The target is a SEA domain-containing protein from the Patescibacteria group.

Target sequence: MNMTKLLKQGDFFKSSDLSLAVTISLWFPLDLIDKTNPKRAEFIFKREQGLDELVESYWSGKLRIEPKQFTSQMRIIKSRLYEN

Starting minibinder sequence: HKISKAEARKYFKNVAREFKSYRKELKKALKSRDKENVRIVLAELENERDRFFDFLDDYFYQGGEDDPELYDAFDAFLAAFPEWPRAKAFLSQ

Folding the sequences together gives this model.
């Protein structure tokens, strides 16, 4: 029942873009980093209310992010990406 | 070596200019539907983004302070990618 619904593409947002993933992770928890392709990690987020709007704001250039907060989060995400 | 305040401000001004320039080049390449040029400009934009992130990491690690030029550079970076999804889709055709 719910497992099939959770496996649909609409239930998850995926991107290989590091800067977008860092941006999303400021508001939504990073669910998983899929490293099955070692040359192209995918950052996976559960699709929650507001995520799609955030992604649209990011790509439209309307999003305001404090640079130090972004850079600190980038360090955290990179640490998870290159661990093990 | 520690990045001086003057070096950082100069770098941030240059970064702001470069992101604006790369955005214009990407828009022109997409209008011309030139796949090779879109690929080249997109790669250049990605490389500049990566260098900017490395610089920011070093800058804040050494205790770099907030600066109007830093915010201008970061805003230009955030504004550089409105054509990115369209560029990626075009290259996939």
């Amino acid at each position: 029942m719910n497992m099939t619904k959770l496996l649909k593409q609409g239930d998850f947002f995926k991107s290989s873009d590091l800067s977008l993933a860092v941006t999303i992770s400021l508001w939504f928890p990073l669910d998983l980093i899929d490293k099955t392709n070692p040359k192209r990690a995918e950052f996976i987020f559960k699709r929650e209310q507001g995520l799609d709007e955030l992604v649209e704001s990011y790509w439209s250039g309307k999003l305001r992010i404090e640079p130090k907060q972004f850079t600190s989060q980038m360090r955290i995400i990179k640490s998870r990406l290159y661990e093990n | 070596h520690k990045i001086s305040k003057a070096e950082a401000r100069k770098y941030f001004k240059n970064v702001a200019r470069e992101f604006k320039s790369y955005r214009k080049e990407l828009k022109k390449a997409l209008k011309s539907r030139d796949k090779e040029n879109v690929r080249i400009v997109l790669a250049e934009l990605e490389n500049e983004r990566d260098r900017f992130f490395d610089f920011l990491d070093d800058y804040f690690y050494q205790g770099g302070e907030d600066d109007p030029e830093l915010y201008d550079a970061f805003d230009a970076f955030l504004a550089a990618f409105p054509e990115w999804p369209r560029a990626k889709a075009f290259l996939s055709q």

All structures and effects on binding described here are computed, not measured.

## Leu78 to Lys

Leu78 to Lys makes predicted binding much weaker than that of the starting design, the initial running best. Leu78, on the binder's third helix, rests against target Ile65, and the variant has no reliable docked position. A charged side chain probably suits this nonpolar spot poorly.

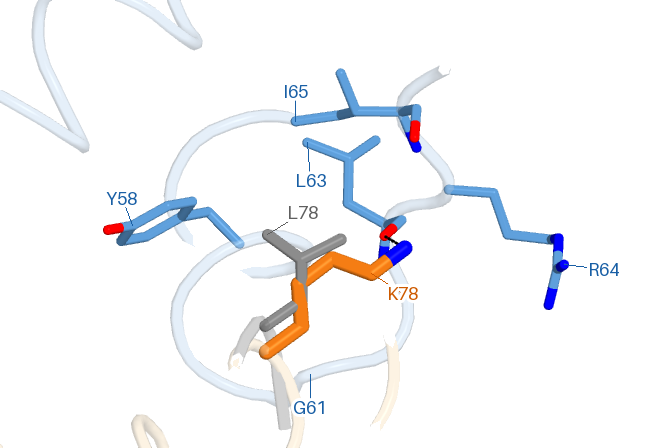
Leu78 to Lys near target Tyr58, Leu63 and Ile65, with the old side chain gray, the new one orange and target residues blue. These views use one predicted model apiece and draw its polar contacts as dashes; the description keeps to bonds found in a majority of the models.

## Phe53 to Tyr, Asp54 to Ser

Think of Phe53 to Tyr with Asp54 to Ser as a large downgrade to predicted binding. On the second helix, Phe53 lies against target Ser19, Phe70 and Met74, while Asp54 forms a salt bridge with target Lys78. The variant cannot be placed confidently. The added hydroxyl, the missing charge or both could be responsible.

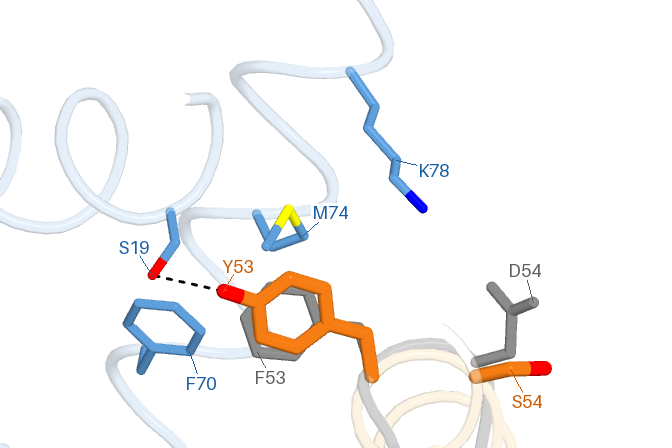
Phe53 to Tyr and Asp54 to Ser, with target Ser19, Phe70, Met74 and Lys78.

## Arg49 to Trp, Ala79 to Glu

Arg49 to Trp with Ala79 to Glu, compared with the running best, is predicted to reduce affinity sharply. Arg49, on the second helix, pairs with target Asp17, and Ala79, on the third, grazes target Gly61. One substitution trades a positive charge for a bulky ring, and the other brings an acid near the target's backbone. No dependable complex emerges, and their effects cannot be separated.

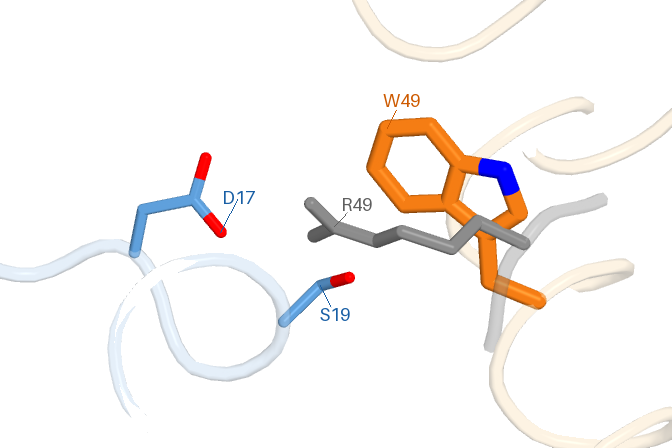
Arg49 to Trp beside target Asp17 and Ser19.

## Leu56 to Ala, Phe74 to Leu

For the variant combining Leu56 to Ala and Phe74 to Leu, we'd expect binding to be far weaker than the running best's. Leu56, on the second helix, only brushes target Thr71, whereas Phe74, on the third, covers target Ile65, Pro67 and Phe70. Both side chains shrink, plausibly leaving gaps in the packing, and the docking becomes uncertain.

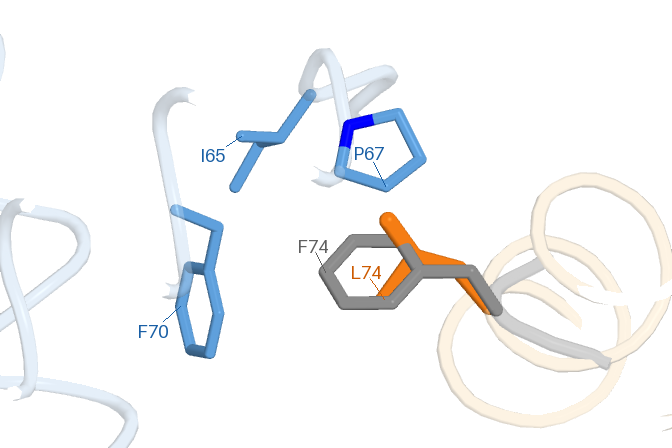
Phe74 to Leu among target Ile65, Pro67 and Phe70.

## Tyr71 to Ile

Tyr71 to Ile makes predicted binding about the same, and it is not carried forward. Tyr71, on the third helix, hydrogen-bonds to target Glu66 and leans on target Pro67. Isoleucine keeps only the proline contact, and binder Arg49 also loses its salt bridge to target Asp17. Neither polar interaction appears essential.

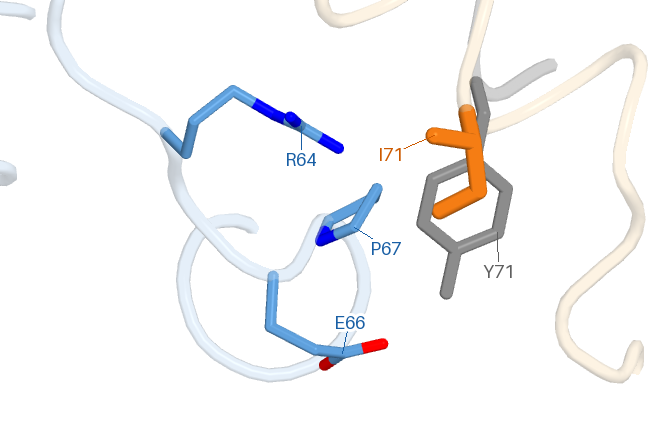
Tyr71 to Ile near target Arg64, Glu66 and Pro67.

## Arg49 to Lys, Phe74 to Leu

Think of Arg49 to Lys with Phe74 to Leu as a major downgrade to expected binding. The variant finds no convincing placement, although lysine retains the charge that pairs with target Asp17. Suspicion falls on losing the ring against target Ile65, Pro67 and Phe70, since Phe74 to Leu now appears in two poor variants, but it is not tested alone.

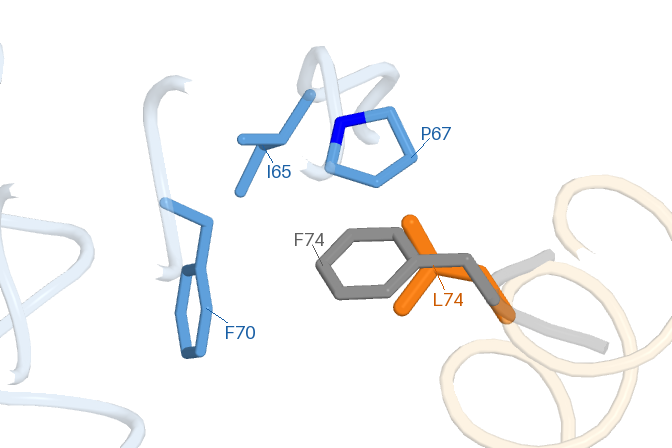
Phe74 to Leu with target Ile65, Pro67 and Phe70, the variant overlaid on the earlier design's pose.

## Trp84 to Asn

Trp84 to Asn, compared with the running best, is predicted to reduce affinity. The third-helix tryptophan packs against target Trp59, while asparagine only skims that residue and target Asp17. Binder Phe77 picks up target Ser19 and binder Pro82 reaches target Trp59, but the Arg49 salt bridge disappears. The new contacts apparently cannot replace a broad aromatic surface.

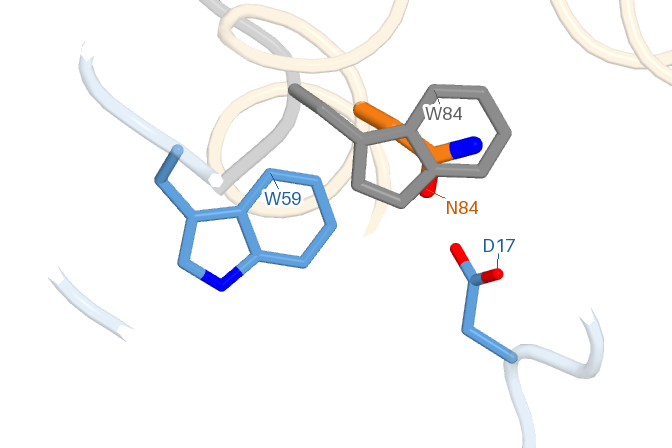
Trp84 to Asn beside target Asp17 and Trp59.

## Arg49 to Gln, Glu65 to Ser

For the variant with Arg49 to Gln and Glu65 to Ser, we'd expect binding to be weaker than the running best's. Glutamine gives up the salt bridge to target Asp17 and finds no lasting partner. Binder position 65, in a loop, makes no consistent target contact with either side chain. The lost bridge is the visible change, but Tyr71 to Ile loses it without penalty, so the cause stays open.

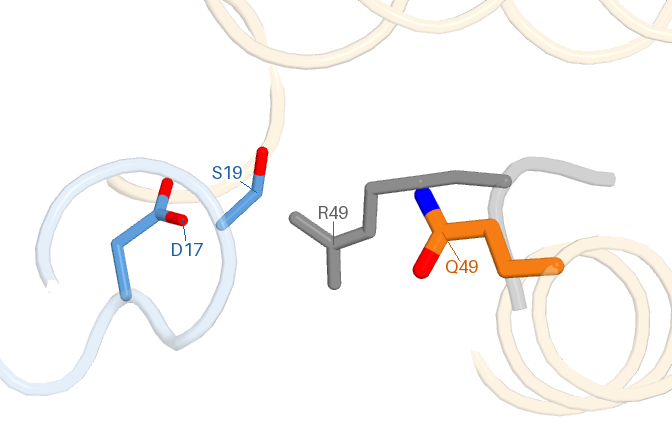
Arg49 to Gln near target Asp17 and Ser19.

## Leu56 to Thr

Leu56 to Thr makes modelled binding much weaker. The variant has no trustworthy docked position, which leucine's glancing contact with target Thr71 does not explain. Leu56 may support the binder's own helix packing, a role that smaller threonine or alanine would fill poorly. The earlier loss with Leu56 to Ala therefore need not come from Phe74 to Leu.

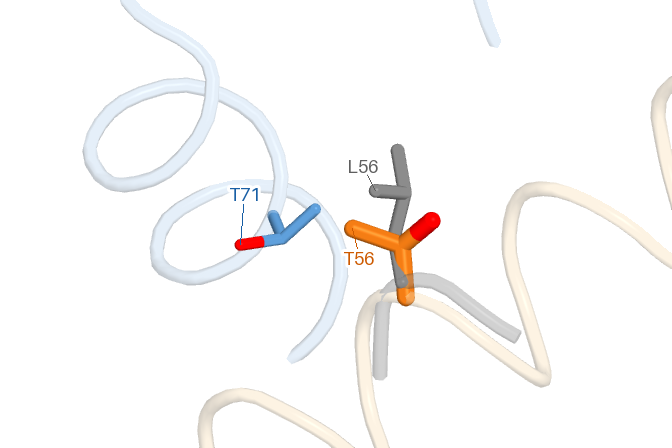
Leu56 to Thr next to target Thr71.

## Arg49 to His, Pro85 to Asp

Think of Arg49 to His with Pro85 to Asp as a downgrade to predicted binding. Histidine settles against target Met74 in place of the bridge to target Asp17. On the third helix, Pro85's contact with target Trp59 gives way to an aspartate close to target Asp17, and binder Phe53 leaves target Ser19. Repulsion between the two acids is plausible, though neither substitution is isolated.

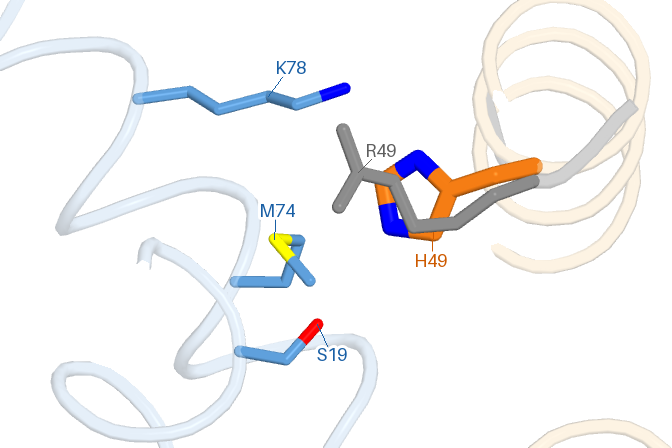
Arg49 to His with target Ser19, Met74 and Lys78, the old binder overlaid on the new pose.

## Phe60 to Trp

Phe60 to Trp, compared with the running best, is predicted to reduce affinity greatly. Phe60, on the second helix, fits against target Pro67, Lys68 and Thr71. With tryptophan, the binder no longer docks convincingly. Both residues are aromatic, so the likely problem is the size or shape of the larger ring system.

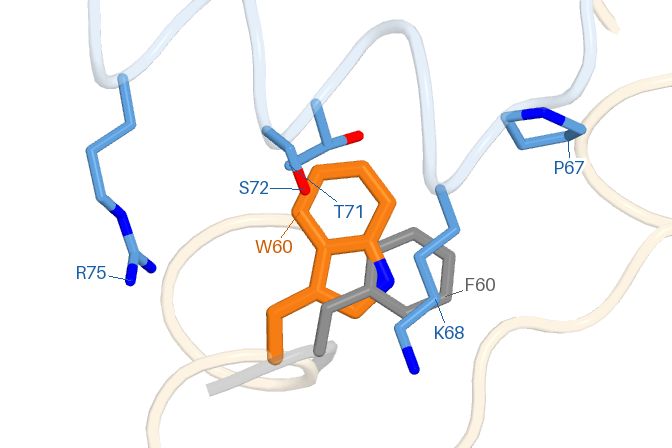
Phe60 to Trp among target Pro67, Lys68, Thr71 and Arg75.

## Pro85 to Gly, Lys88 to Met

For the variant with Pro85 to Gly and Lys88 to Met, we'd expect binding to be far stronger than the running best's, and both substitutions are carried forward. Glycine retains only a trace of proline's contact with target Trp59. Further along the third helix, Met88 lies against target Asp17, where lysine has no regular partner.

Elsewhere, binder Asp50 pairs with target Lys78, Phe53 moves from target Ser19 to target Thr71, and Phe77 meets target Phe70. Binder Arg49 loses its salt bridge, and Phe81 leaves target Trp59. Removing a rigid proline may let the helix settle differently, and methionine offers nonpolar surface, but the credit belongs to the pair.

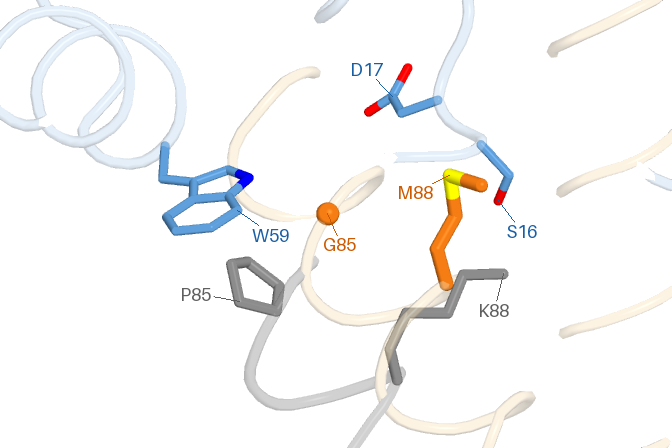
Lys88 to Met and Pro85 to Gly near target Ser16, Asp17 and Trp59.

## Tyr61 to Asp

Tyr61 to Asp makes predicted binding weaker than the new running best's. This second-helix tyrosine has no stable target contact, while aspartate sits against target Arg75 and forms a salt bridge. Binder Asp54 replaces Asp50 at target Lys78, and Asp57 gains a backbone hydrogen bond with target Arg75. Binder Phe53 returns from target Thr71 to Ser19, and Phe77 leaves target Phe70. The added polar interactions bring no net benefit, and the contacts do not clearly show why.

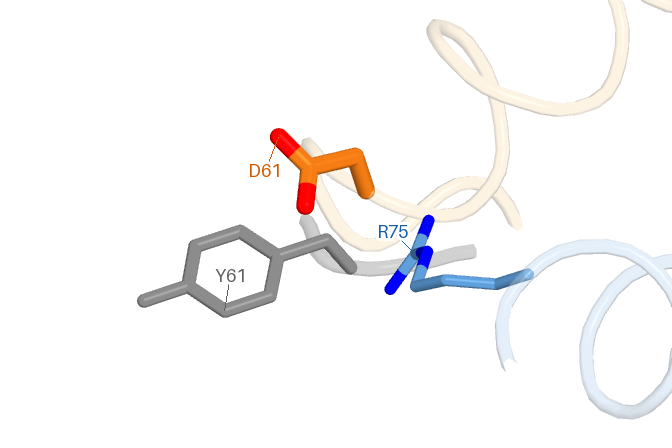
Tyr61 to Asp beside target Arg75.

## Phe81 to Ala

Think of Phe81 to Ala as an upgrade to predicted binding, and this variant becomes the running best. On the third helix, Phe81 contacts target Ser19 and Tyr58, whereas alanine nestles against target Tyr58 and Trp59. Binder Leu78 gains packing with target Ile65, Trp84 with target Trp59, and Phe53 with target Ser19.

The small side chain probably lets the helix seat more snugly. The Asp50 salt bridge, Phe53's contact with target Thr71 and Phe77's with target Phe70 all disappear. They also vanish with Tyr61 to Asp, so their loss alone cannot account for that result.

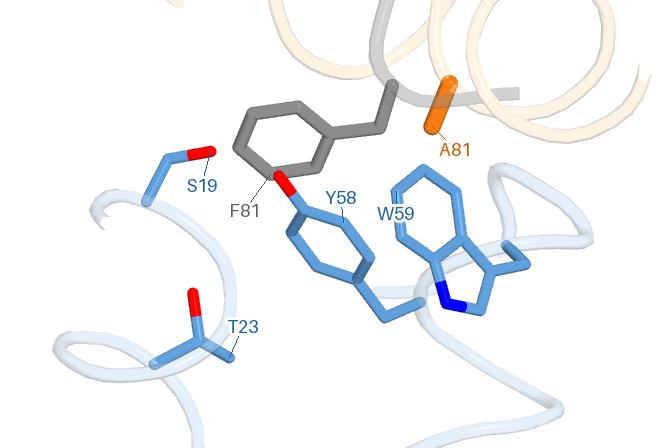
Phe81 to Ala with target Ser19, Thr23, Tyr58 and Trp59.

## Phe77 to Arg, Ala81 to Tyr

Phe77 to Arg with Ala81 to Tyr, compared with the running best, is predicted to reduce affinity substantially. Arginine scarcely reaches target Ser19, where the third-helix phenylalanine packs. Tyr81 keeps contact with target Tyr58 and Trp59 and adds a hydrogen bond to the former. However, the binder shifts, separating its Tyr71 from target Glu66 and its Leu78 from target Ile65. Either the new charge or the restored bulk could unseat the helix.

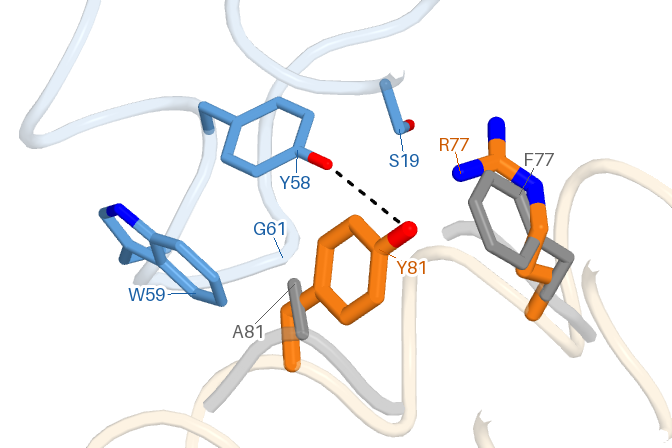
Ala81 to Tyr and Phe77 to Arg near target Ser19, Tyr58, Trp59 and Gly61.

## Phe74 to Glu, Ala81 to Leu

For the variant with Phe74 to Glu and Ala81 to Leu, we'd expect binding to be much weaker than the running best's. No credible binding position remains. Glutamate would put a charge against nonpolar target Ile65, Pro67 and Phe70, while leucine may crowd target Tyr58 and Trp59. Either could do the damage.

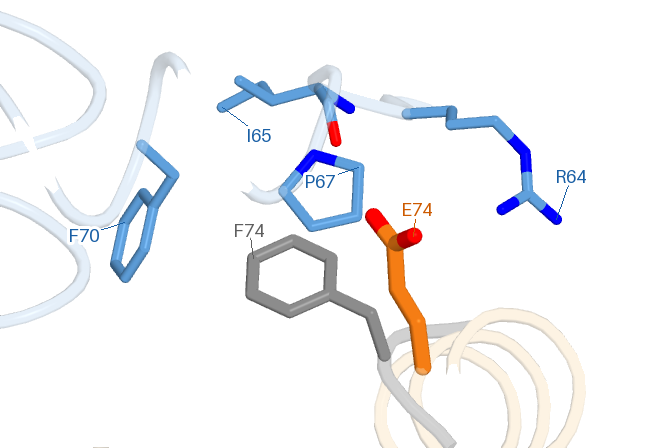
Phe74 to Glu among target Arg64, Ile65, Pro67 and Phe70.

## Arg49 to Gln

Arg49 to Gln makes no real difference to predicted binding and is not kept. In the running best, arginine only grazes target Asp17 and Ser19, so little is lost when glutamine makes no persistent contact. Binder Phe77 gains target Phe70, and Trp84 hydrogen-bonds to target Asp17. The charge at position 49 seems dispensable in this design.

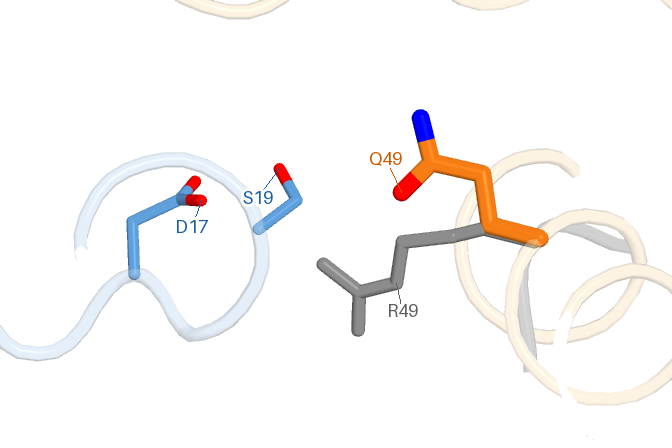
Arg49 to Gln beside target Asp17 and Ser19.

## Arg49 to Gln, Tyr61 to Asp

Think of Arg49 to Gln with Tyr61 to Asp as a downgrade to expected binding. Gln49 again lacks a partner, and Asp61 turns tyrosine's faint contact with target Arg75 into a salt bridge. Binder Phe77 gains target Phe70, while Phe53 loses target Ser19. Since Arg49 to Gln alone is neutral, Tyr61 to Asp is the likely cause, matching its earlier result. Tyrosine may help stabilize the binder, or the bridge may not repay the cost of shedding water.

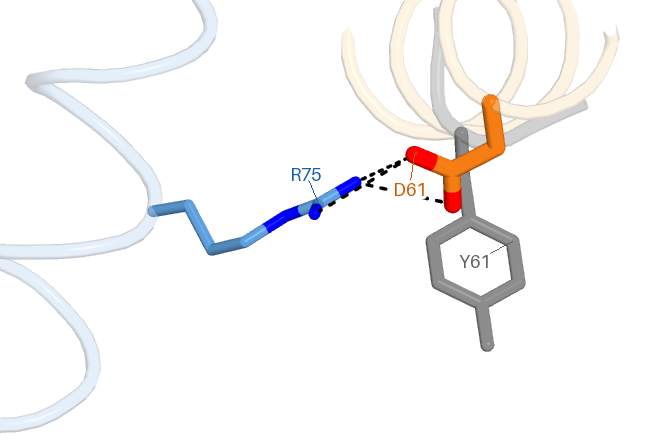
Tyr61 to Asp next to target Arg75.

## Phe53 to Tyr, Leu70 to Ile

Phe53 to Tyr with Leu70 to Ile, compared with the running best, is predicted to reduce affinity. Tyrosine stays against target Phe70 and Met74 and converts packing with target Ser19 into a hydrogen bond. On the third helix, Ile70 touches target Pro67 as leucine does. These contacts offer no clear explanation. Both variants carrying Tyr53 fare poorly, but each includes another substitution.

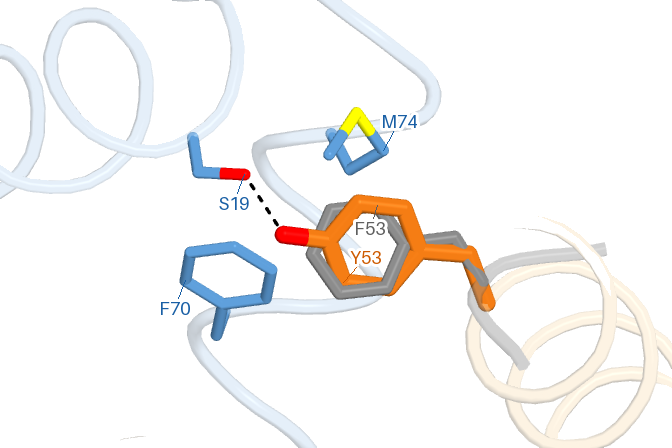
Phe53 to Tyr with target Ser19, Phe70 and Met74.

## The final design

The best design overall carries Phe81 to Ala, Pro85 to Gly and Lys88 to Met. It is predicted to bind far more strongly than the starting design, with a confidently modelled interface.

Final sequence: HKISKAEARKYFKNVAREFKSYRKELKKALKSRDKENVRIVLAELENERDRFFDFLDDYFYQGGEDDPELYDAFDAFLAAAPEWGRAMAFLSQ

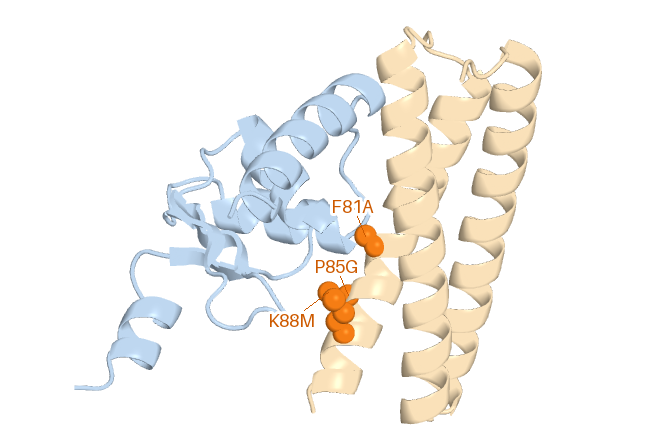
The final complex, with the target pale blue, the binder pale orange and side chains that differ from the start as orange spheres.

## What the target wants

The predictions favor closely fitted, mostly nonpolar packing from the binder's second and third helices. Binder Phe53, Phe60, Leu70, Tyr71, Phe74 and Leu78 cover the target surface around Ile65, Pro67, Phe70, Thr71 and Met74. Single substitutions support phenylalanine at 60 and leucine at 78, along with leucine at 56 despite its marginal contact, while position 71 tolerates isoleucine. Keeping phenylalanine at 53, 74 and 77 is prudent, though that evidence comes from paired substitutions.

Around target Tyr58 and Trp59, the predictions favor a small residue at binder position 81, tryptophan at 84, and Gly85 together with Met88, which ends up against target Trp59.

Charge pairs look less decisive. Binder Asp57 retains a salt bridge to target Arg75, but those to target Asp17 and Lys78 are absent from the final design. The predictions argue against charges in the nonpolar patch, tryptophan at 60, extra bulk at 81 and aspartate at 61. A new salt bridge or hydrogen bond is not in itself a sign of stronger predicted binding.